# Fitting a minibinder to a bacterial DUF1905 domain

A tryptophan on one of its strands marks the binding site of this target, a bacterial DUF1905 domain-containing protein. Around it lie other aromatic rings, polar loops and several positive charges. The binder has 86 residues and three helices. Every structure and binding outcome here is a computed prediction, and none comes from an experiment.

Target sequence: MRYNLRGKVWIYPGEAAWRFVNVSKQAARDIKENFGDSRRGFGSIPVTVKVGKTIWNTSIFPDSRSGTYLLPLKKEVRVEEGILAGKQLRYALTIRT

Starting binder: DEEEEEEDERWKELKKQVRKIGKRVSKYAEDEDDVIELYIYAVNLLREAKTPKERKKVEKKARKILKILEKKLKEAEEEEEEEEEE

Folding the sequences together gives this model.
């Protein structure tokens, strides 16, 4: 199942200034319903992500504040694709089973 | 009054610790999903705790998570130092 998503990039303040985007509520509900068996020990779900030309493997992590998932955005991907905090990001997720 | 001030200072210090450890996670464990999950879980606990009562409830759990993160990061840092030594 491939999800084509958009989300605003935000920063968690700190020395590393981690950047994230939230999966939409609709996609998060669908993922919870259909991929519960793909969860790891703390509820994360392994995914393949595509932004522009860059494809990488990571996980999405439960976000209790929004009821969705966080996608962390690695520095090397942000540099390669020009990802900026406060901007909309278009990305694709594929759940890894 | 003084008890409330002490609780506020503990909360501020806890937030500072979580913000600092994120740098080490990024440097030493960016590809370690279990470490990142623990870090994000701690971040979310602090983000959800808005009242002093909520903060008191989550503080113990957050500190336990920080201890686990610290141990995992020390192991990763020690392995990297050994590889760089010749």
């Amino acid at each position: 199942m491939r999800y084509n998503l958009r989300g605003k990039v935000w920063i968690y303040p700190g020395e590393a200034a981690w950047r994230f985007v939230n999966v939409s509520k609709q996609a998060a509900r669908d993922i919870k319903e259909n991929f519960g068996d793909s969860r790891r020990g703390f509820g994360s779900i392994p995914v393949t992500v595509k932004v522009g030309k860059t494809i990488w493997n990571t996980s999405i992590f439960p976000d209790s504040r929004s009821g969705t998932y966080l996608l962390p955005l690695k520095k090397e991907v942000r540099v390669e694709e020009g990802i900026l905090a406060g901007k909309q990001l278009r990305y694709a997720l594929t759940i890894r089973t | 009054d003084e008890e409330e001030e002490e609780e506020d200072e503990r909360w501020k210090e806890l937030k500072k610790q979580v913000r600092k450890i994120g740098k080490r996670v990024s440097k030493y464990a960016e590809d370690e999903d279990d470490v990142i999950e623990l870090y994000i879980y701690a971040v979310n606990l602090l983000r959800e705790a808005k009242t002093p009562k909520e903060r008191k409830k989550v503080e113990k759990k957050a500190r336990k998570i920080l201890k686990i993160l610290e141990k995992k990061l020390k192991e990763a840092e020690e392995e990297e130092e050994e590889e760089e030594e010749e």

Each variant is compared with the parent sequence, meaning the best design up to that point. Replacements always refer to the binder.

## Helix 2 and the loop before it

What does R47F do in helix 2?

Result: The calculation favors it, and it enters the parent sequence. Binder Arg47 lies against target Trp10, Tyr12 and Arg65 and forms a salt bridge with Asp63, but its charge sits close to that of Arg65. Phe47 rests on target Ser64 and Arg65. Removing the repulsion while providing a flat packing surface probably outweighs the lost salt bridge.

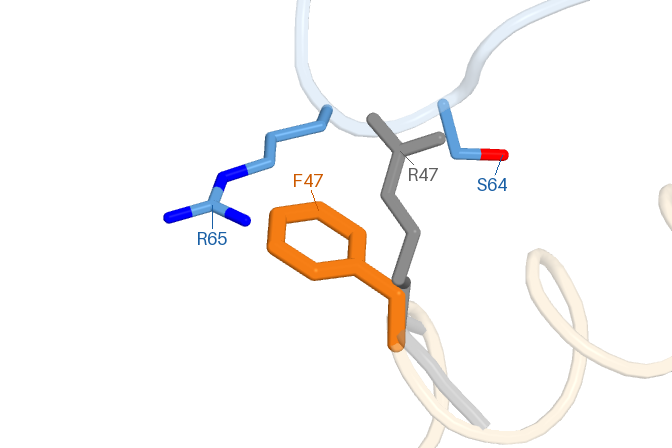
R47F beside target Ser64 and Arg65, the old binder overlaid on the new pose, with the old side chain gray, the new one orange and target residues blue. Dashes in these pictures mark polar contacts in a single prediction; the text goes by what most predictions agree on, which may be fewer bonds.

How does D31F fare in the loop between helices 1 and 2?

Result: It scores below the parent sequence and is dropped. Binder Asp31 forms a salt bridge with target Lys74, whereas Phe31 finds no lasting partner. A carboxylate seems better suited than a ring to this positively charged edge.

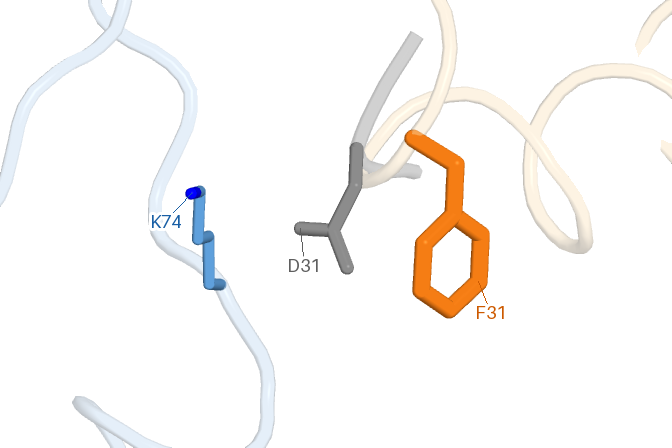
D31F near target Lys74.

What follows from N44D in helix 2?

Result: The predicted loss is large, and Asn44 stays. This binder residue hydrogen-bonds to the backbone of target Pro62 and Ser64 and to the Ser64 side chain. The variant cannot be placed reliably. Aspartate has nearly the same shape but lacks the amide's hydrogen-bond donor, and its charge may sit badly near target Asp63.

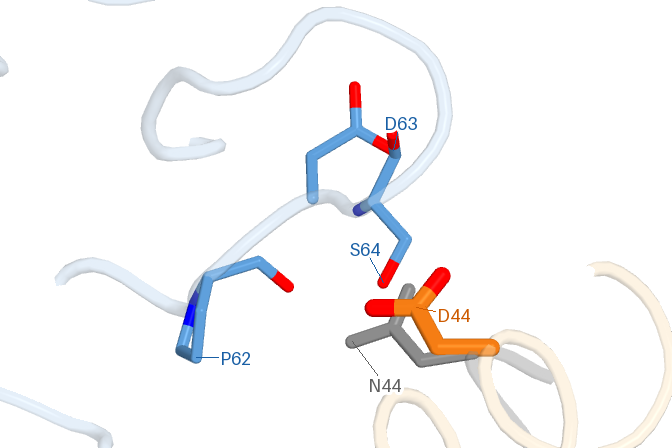
N44D overlaid on the earlier pose, with target Pro62, Asp63 and Ser64.

## Helices 1 and 2 across the site

What is the effect of G22D in helix 1?

Result: It is strongly disfavored and is not kept. Binder Gly22 only grazes target Glu15, and with aspartate the binding arrangement becomes uncertain. The added side chain may crowd the target's loop or repel Glu15.

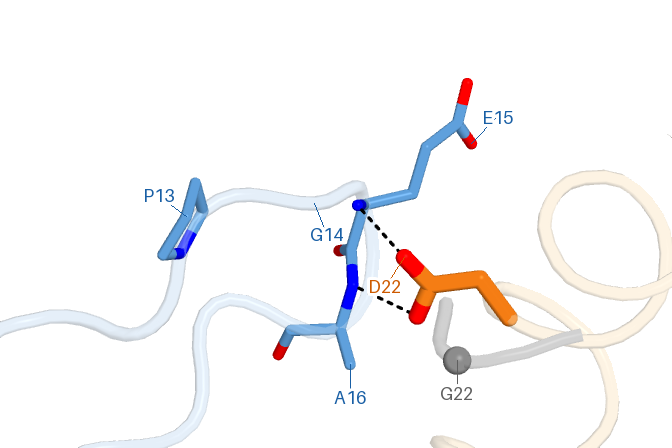
G22D beside target Pro13, Gly14, Glu15 and Ala16.

How does R19L/E37D/F47P, spanning both helices, compare?

Result: It scores far below the parent sequence, which stands. Binder Arg19 merely brushes target Gly14 and Glu15, Glu37 hydrogen-bonds along the loop from Phe42 to Ser44, and Phe47 lies on Ser64 and Arg65. No dependable pose emerges for the variant. A shorter acid and a helix-disrupting proline are both plausible causes, but this combination cannot separate them.

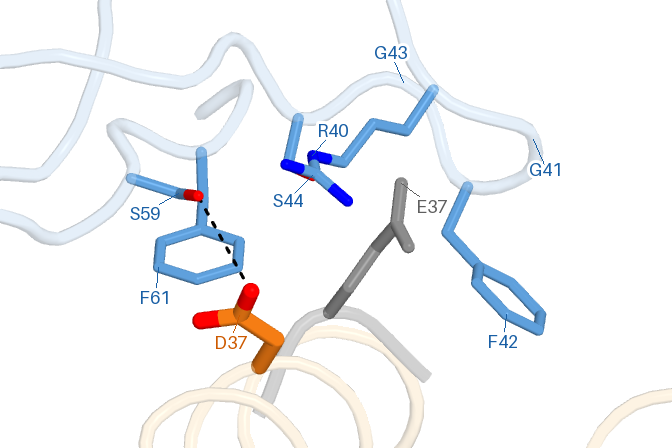
E37D with target Phe42, Gly43, Ser44 and Phe61.

What comes of V18I in helix 1 together with D33L/Y41H in helix 2?

Result: The predicted effect is positive, and all three join the parent sequence. Binder position 18 makes no steady target contact either way, and His41 touches target Phe42 as Tyr41 does. Leu33 gives up the aspartate's hydrogen bonds to target Ser59, keeps contact with Thr58 and reaches Phe61.

The binder's loop also rearranges: Glu30 gains a backbone hydrogen bond to target Trp18, while Asp31 loses its salt bridge with Lys74. Leucine against an aromatic ring makes chemical sense, but no single replacement can take the credit.

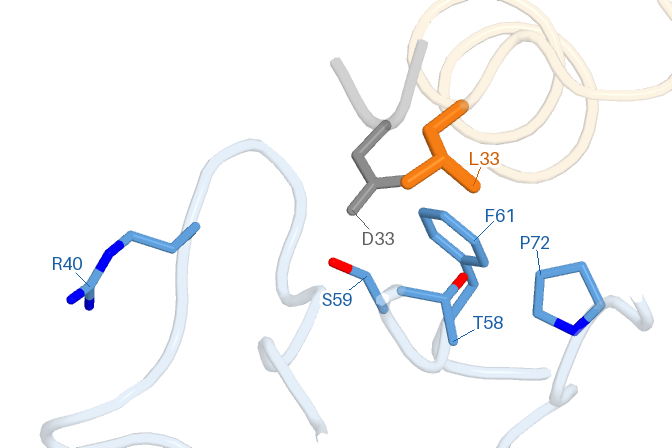
D33L among target Thr58, Ser59, Phe61 and Pro72.

And D31W/Y39M/E48H, in the loop and helix 2?

Result: The calculation heavily disfavors the set, so it is discarded. In the parent sequence, Asp31 meets target Lys74 and the Lys75 backbone, Tyr39 lies against Tyr12, Pro13 and Trp18, and Glu48 hydrogen-bonds to Ser64. The variant has no trustworthy placement, and any of these three disturbed sites could be responsible.

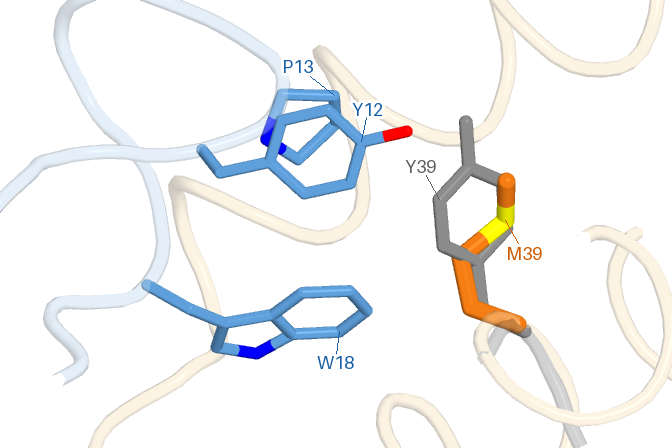
Y39M overlaid on the earlier pose, with target Tyr12, Pro13 and Trp18.

## Around the target's Trp18

What does S26N/A29L/I36V do across helix 1, the loop and helix 2?

Result: It brings a predicted loss and is set aside. Binder Asn26 keeps the serine's contacts with target Ala17 and Trp18, while Leu29 loses the alanine's faint touch on Trp18. Val36 retains target Trp18 and Phe61 but, unlike isoleucine, misses Phe20 and Pro72. Poorer filling of this hydrophobic patch may contribute, though its share is unknown.

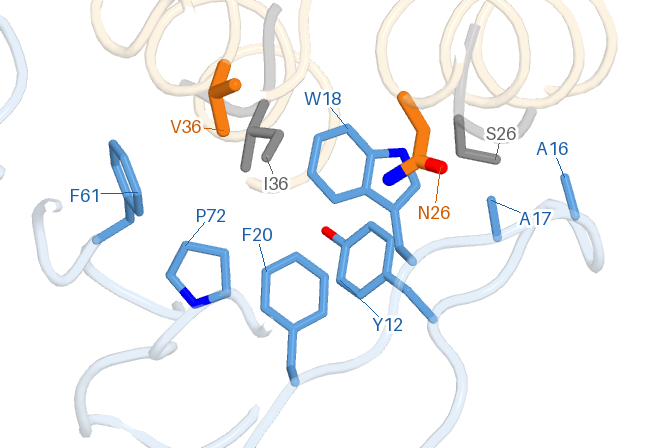
I36V and S26N with target Ala17, Trp18, Phe20, Phe61 and Pro72.

How does S26A alone fare in helix 1?

Result: The variant scores far lower, and serine remains. Binder Ala26 still touches target Trp18 but no longer Ala17. Binder Glu30 loses its backbone hydrogen bond to Trp18, although Asp31 regains the salt bridge with target Lys74. The small hydroxyl side chain may help seat the neighboring loop, even without a hydrogen bond of its own to the target.

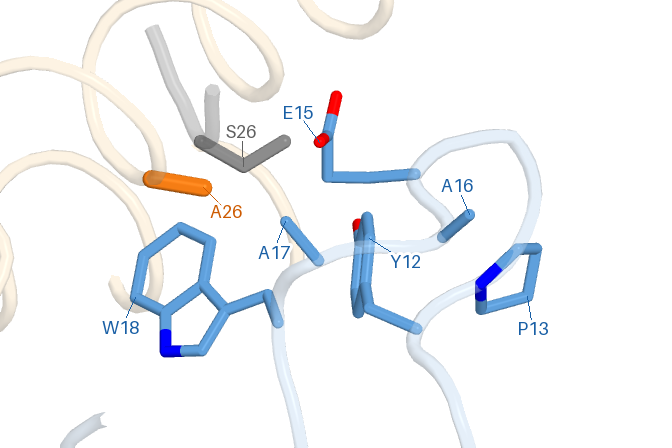
S26A near target Ala16, Ala17 and Trp18.

What about V25L, one position earlier?

Result: The prediction is essentially unchanged, so valine stays. Either binder side chain rests on target Trp18. Some packing shifts elsewhere, including loss of the contact between binder Leu33 and target Phe61, but the tryptophan appears to accept both aliphatic partners.

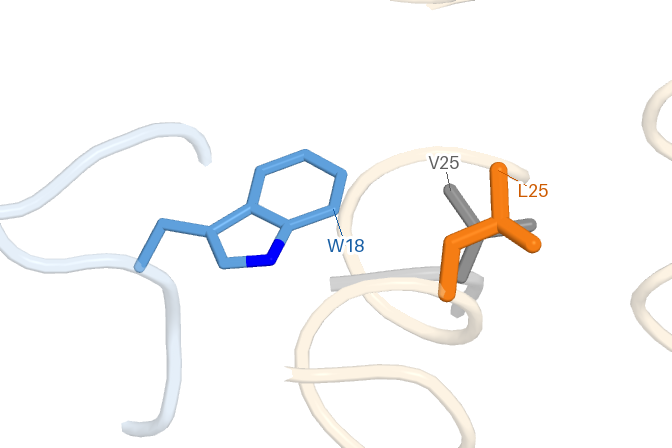
V25L against target Trp18.

## Positions in all three helices

What does E37D do by itself in helix 2?

Result: The predicted effect is strongly negative, and Glu37 is retained. Binder Asp37 still packs against target Phe42 and Phe61 and bonds to the Phe42 backbone, but the hydrogen bond to Ser44 disappears. So does the backbone bond from binder Glu30 to target Trp18. With the charge unchanged, the glutamate's extra reach is probably what matters.

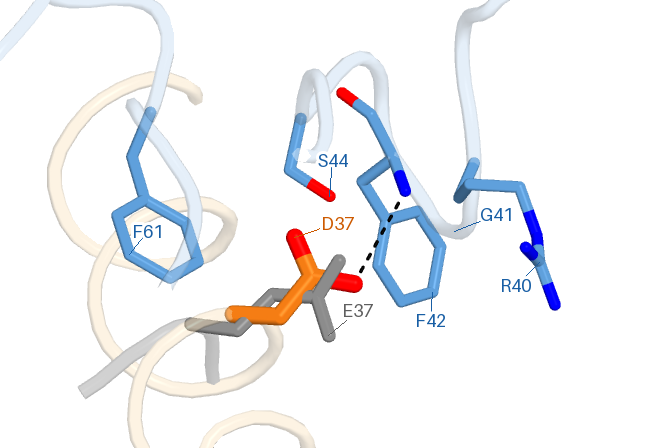
E37D with target Phe42, Ser44 and Phe61.

How does E81A in helix 3 compare?

Result: It scores level with the parent sequence and is not adopted. Neither glutamate nor alanine has a persistent target contact here, which fits the neutral outcome.

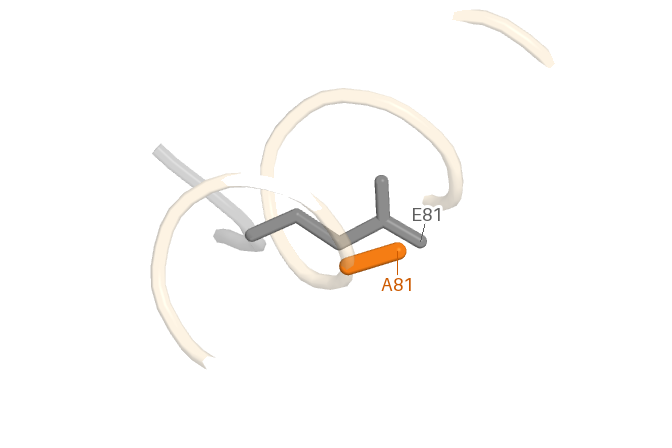
E81A, with no target residue close enough to draw.

What happens with S26M in helix 1?

Result: Another large predicted loss leaves Ser26 in place. Like alanine, methionine touches target Trp18 but misses Ala17, and binder Glu30 again loses its backbone bond to Trp18. Since both smaller and larger side chains fare poorly, serine's particular mix of size and polarity seems important.

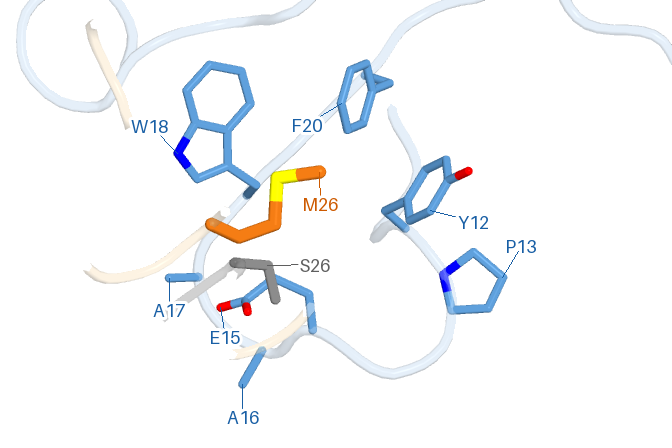
S26M near target Ala17, Trp18 and Phe20.

What is the effect of F47W in helix 2?

Result: The calculation has no clear preference, and Phe47 stays. Binder Trp47 lies on the same target residues, Ser64 and Arg65. The larger ring finds no new partner, suggesting that phenylalanine already covers the useful surface.

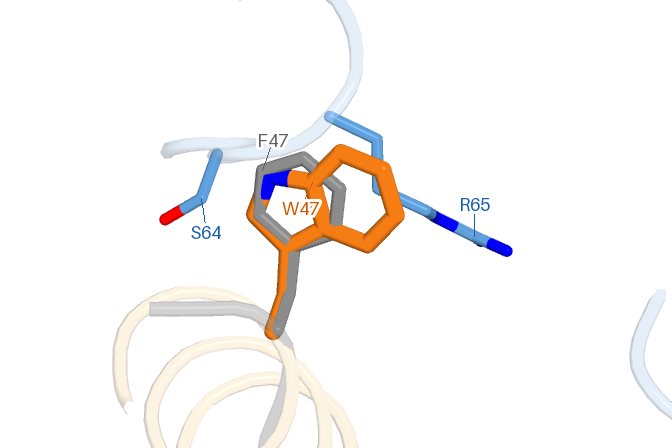
F47W beside target Ser64 and Arg65.

## Helix 2 and its neighbors

How does N44W fare in helix 2?

Result: It falls far below the parent sequence and is dropped. The binder's position on the target becomes uncertain, as it does with aspartate here. A bulky indole probably cannot reproduce the compact amide's hydrogen bonds to target Pro62 and Ser64.

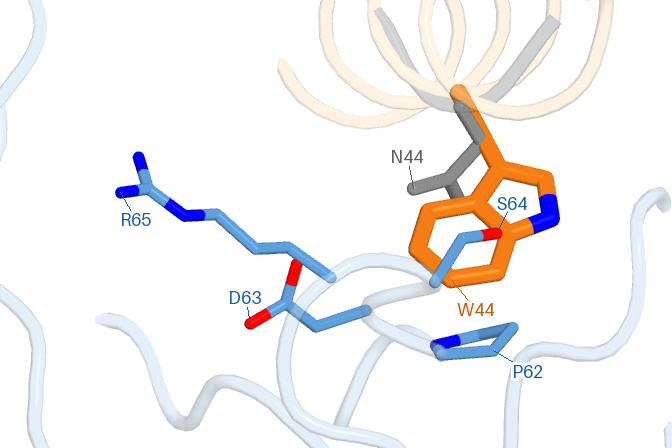
N44W overlaid on the earlier pose, with target Pro62, Asp63, Ser64 and Arg65.

What follows from the consecutive replacements E37W/L38R/Y39F?

Result: They are sharply disfavored by the calculation, and none is kept. They remove the acid that bonds to target Phe42 and Ser44, put a charge where leucine meets Phe42, and strip the hydroxyl from the ring beside Trp18. No reliable complex is predicted. Losing binder Glu37 is a likely factor, given E37D, but the others may contribute.

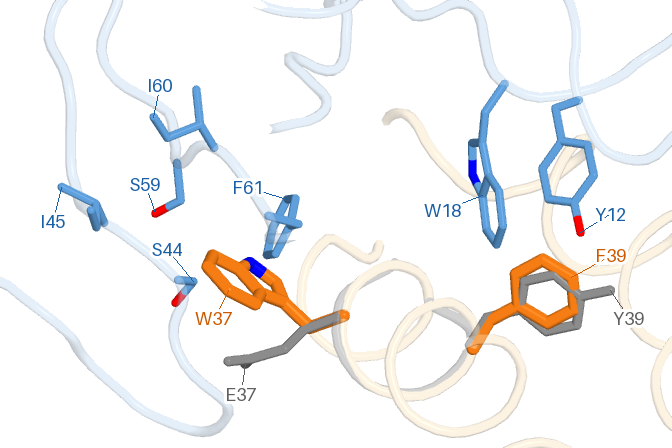
E37W and Y39F overlaid on the earlier pose, with target Tyr12, Trp18, Ser44 and Phe61.

What does Y39P do within helix 2?

Result: The predicted loss is severe, so tyrosine stays. The variant lacks a credible pose. Proline removes the ring that lies against target Tyr12, Pro13 and Trp18, and it may also distort the binder's helix.

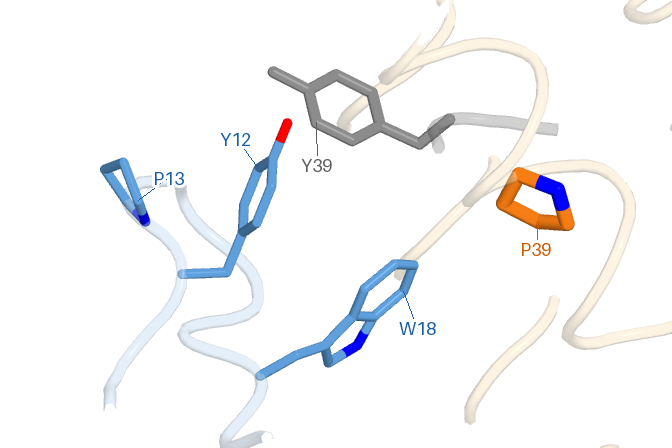
Y39P with target Tyr12, Pro13 and Trp18.

And Y39F alone?

Result: It scores below the parent sequence, though less drastically than proline, and is not adopted. Binder Phe39 keeps target Tyr12 and Trp18 but loses Pro13, and Glu30 loses its backbone bond to Trp18. The ring apparently does part of the job, with the hydroxyl completing the fit.

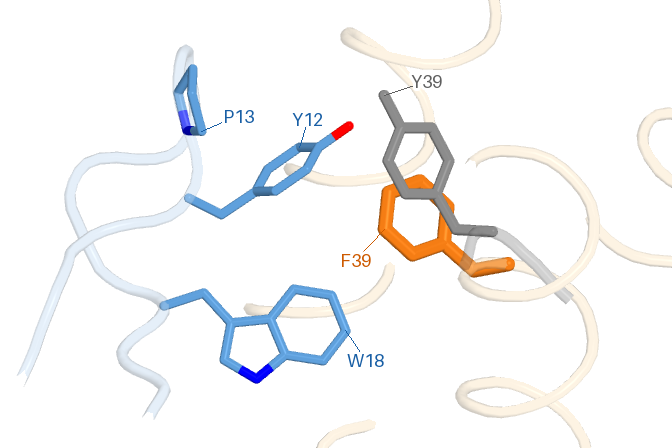
Y39F with target Tyr12, Pro13 and Trp18.

How does S26A/F47Y/E59A, with one replacement per helix, compare?

Result: The predicted effect is negative, and the parent sequence stands. Binder Ala26 here keeps both target Ala17 and Trp18, Tyr47 retains Ser64 and Arg65, and position 59 has no steady contact before or after. The backbone bond from binder Glu30 to target Trp18 is missing, as in every variant at position 26. S26A is the likeliest cause, but the contacts do not explain why the loss is milder than with S26A alone.

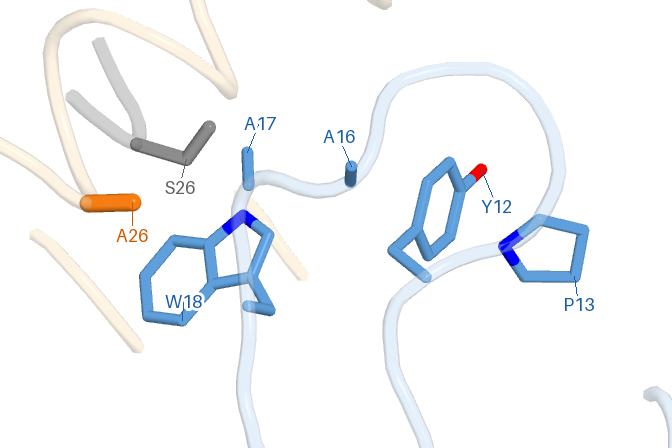
S26A near target Ala16, Ala17 and Trp18.

## What the target wants

The best design carries V18I/D33L/Y41H/R47F. It scores far above the starting binder, and its interface is predicted with confidence.

Final binder: DEEEEEEDERWKELKKQIRKIGKRVSKYAEDELDVIELYIHAVNLLFEAKTPKERKKVEKKARKILKILEKKLKEAEEEEEEEEEE

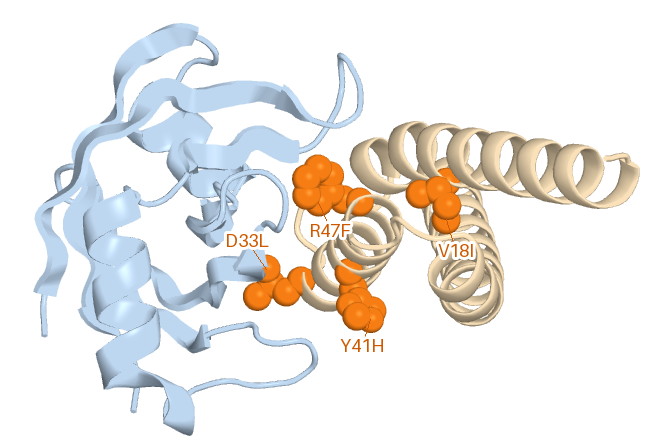
The final complex, with the target pale blue, the binder pale orange and side chains that differ from the start as orange spheres.

The predictions favor a hydrophobic center built around target Trp18 and Phe61. On the binder, that means valine or leucine at 25, serine at 26, and tyrosine at 39. Ile36 and Leu33 also pack in this center, though neither is tested alone.

Around it, the calculation prefers precisely sized polar groups: binder Glu37 reaching target Phe42 and Ser44, Asn44 bonding to Pro62 and Ser64, and Asp31 beside Lys74 and Lys75. The backbone bond from binder Glu30 to target Trp18 accompanies the best design and vanishes in several lower-scoring variants. Next to target Arg65, binder position 47 does well with an uncharged ring, either phenylalanine or tryptophan.

The predictions argue against a positive charge at binder position 47, aspartate in place of Gly22, phenylalanine at 31, a shortened acid at 37, and charge or bulk at 44. They also discourage proline at 39 and losing the hydroxyl of either Ser26 or Tyr39.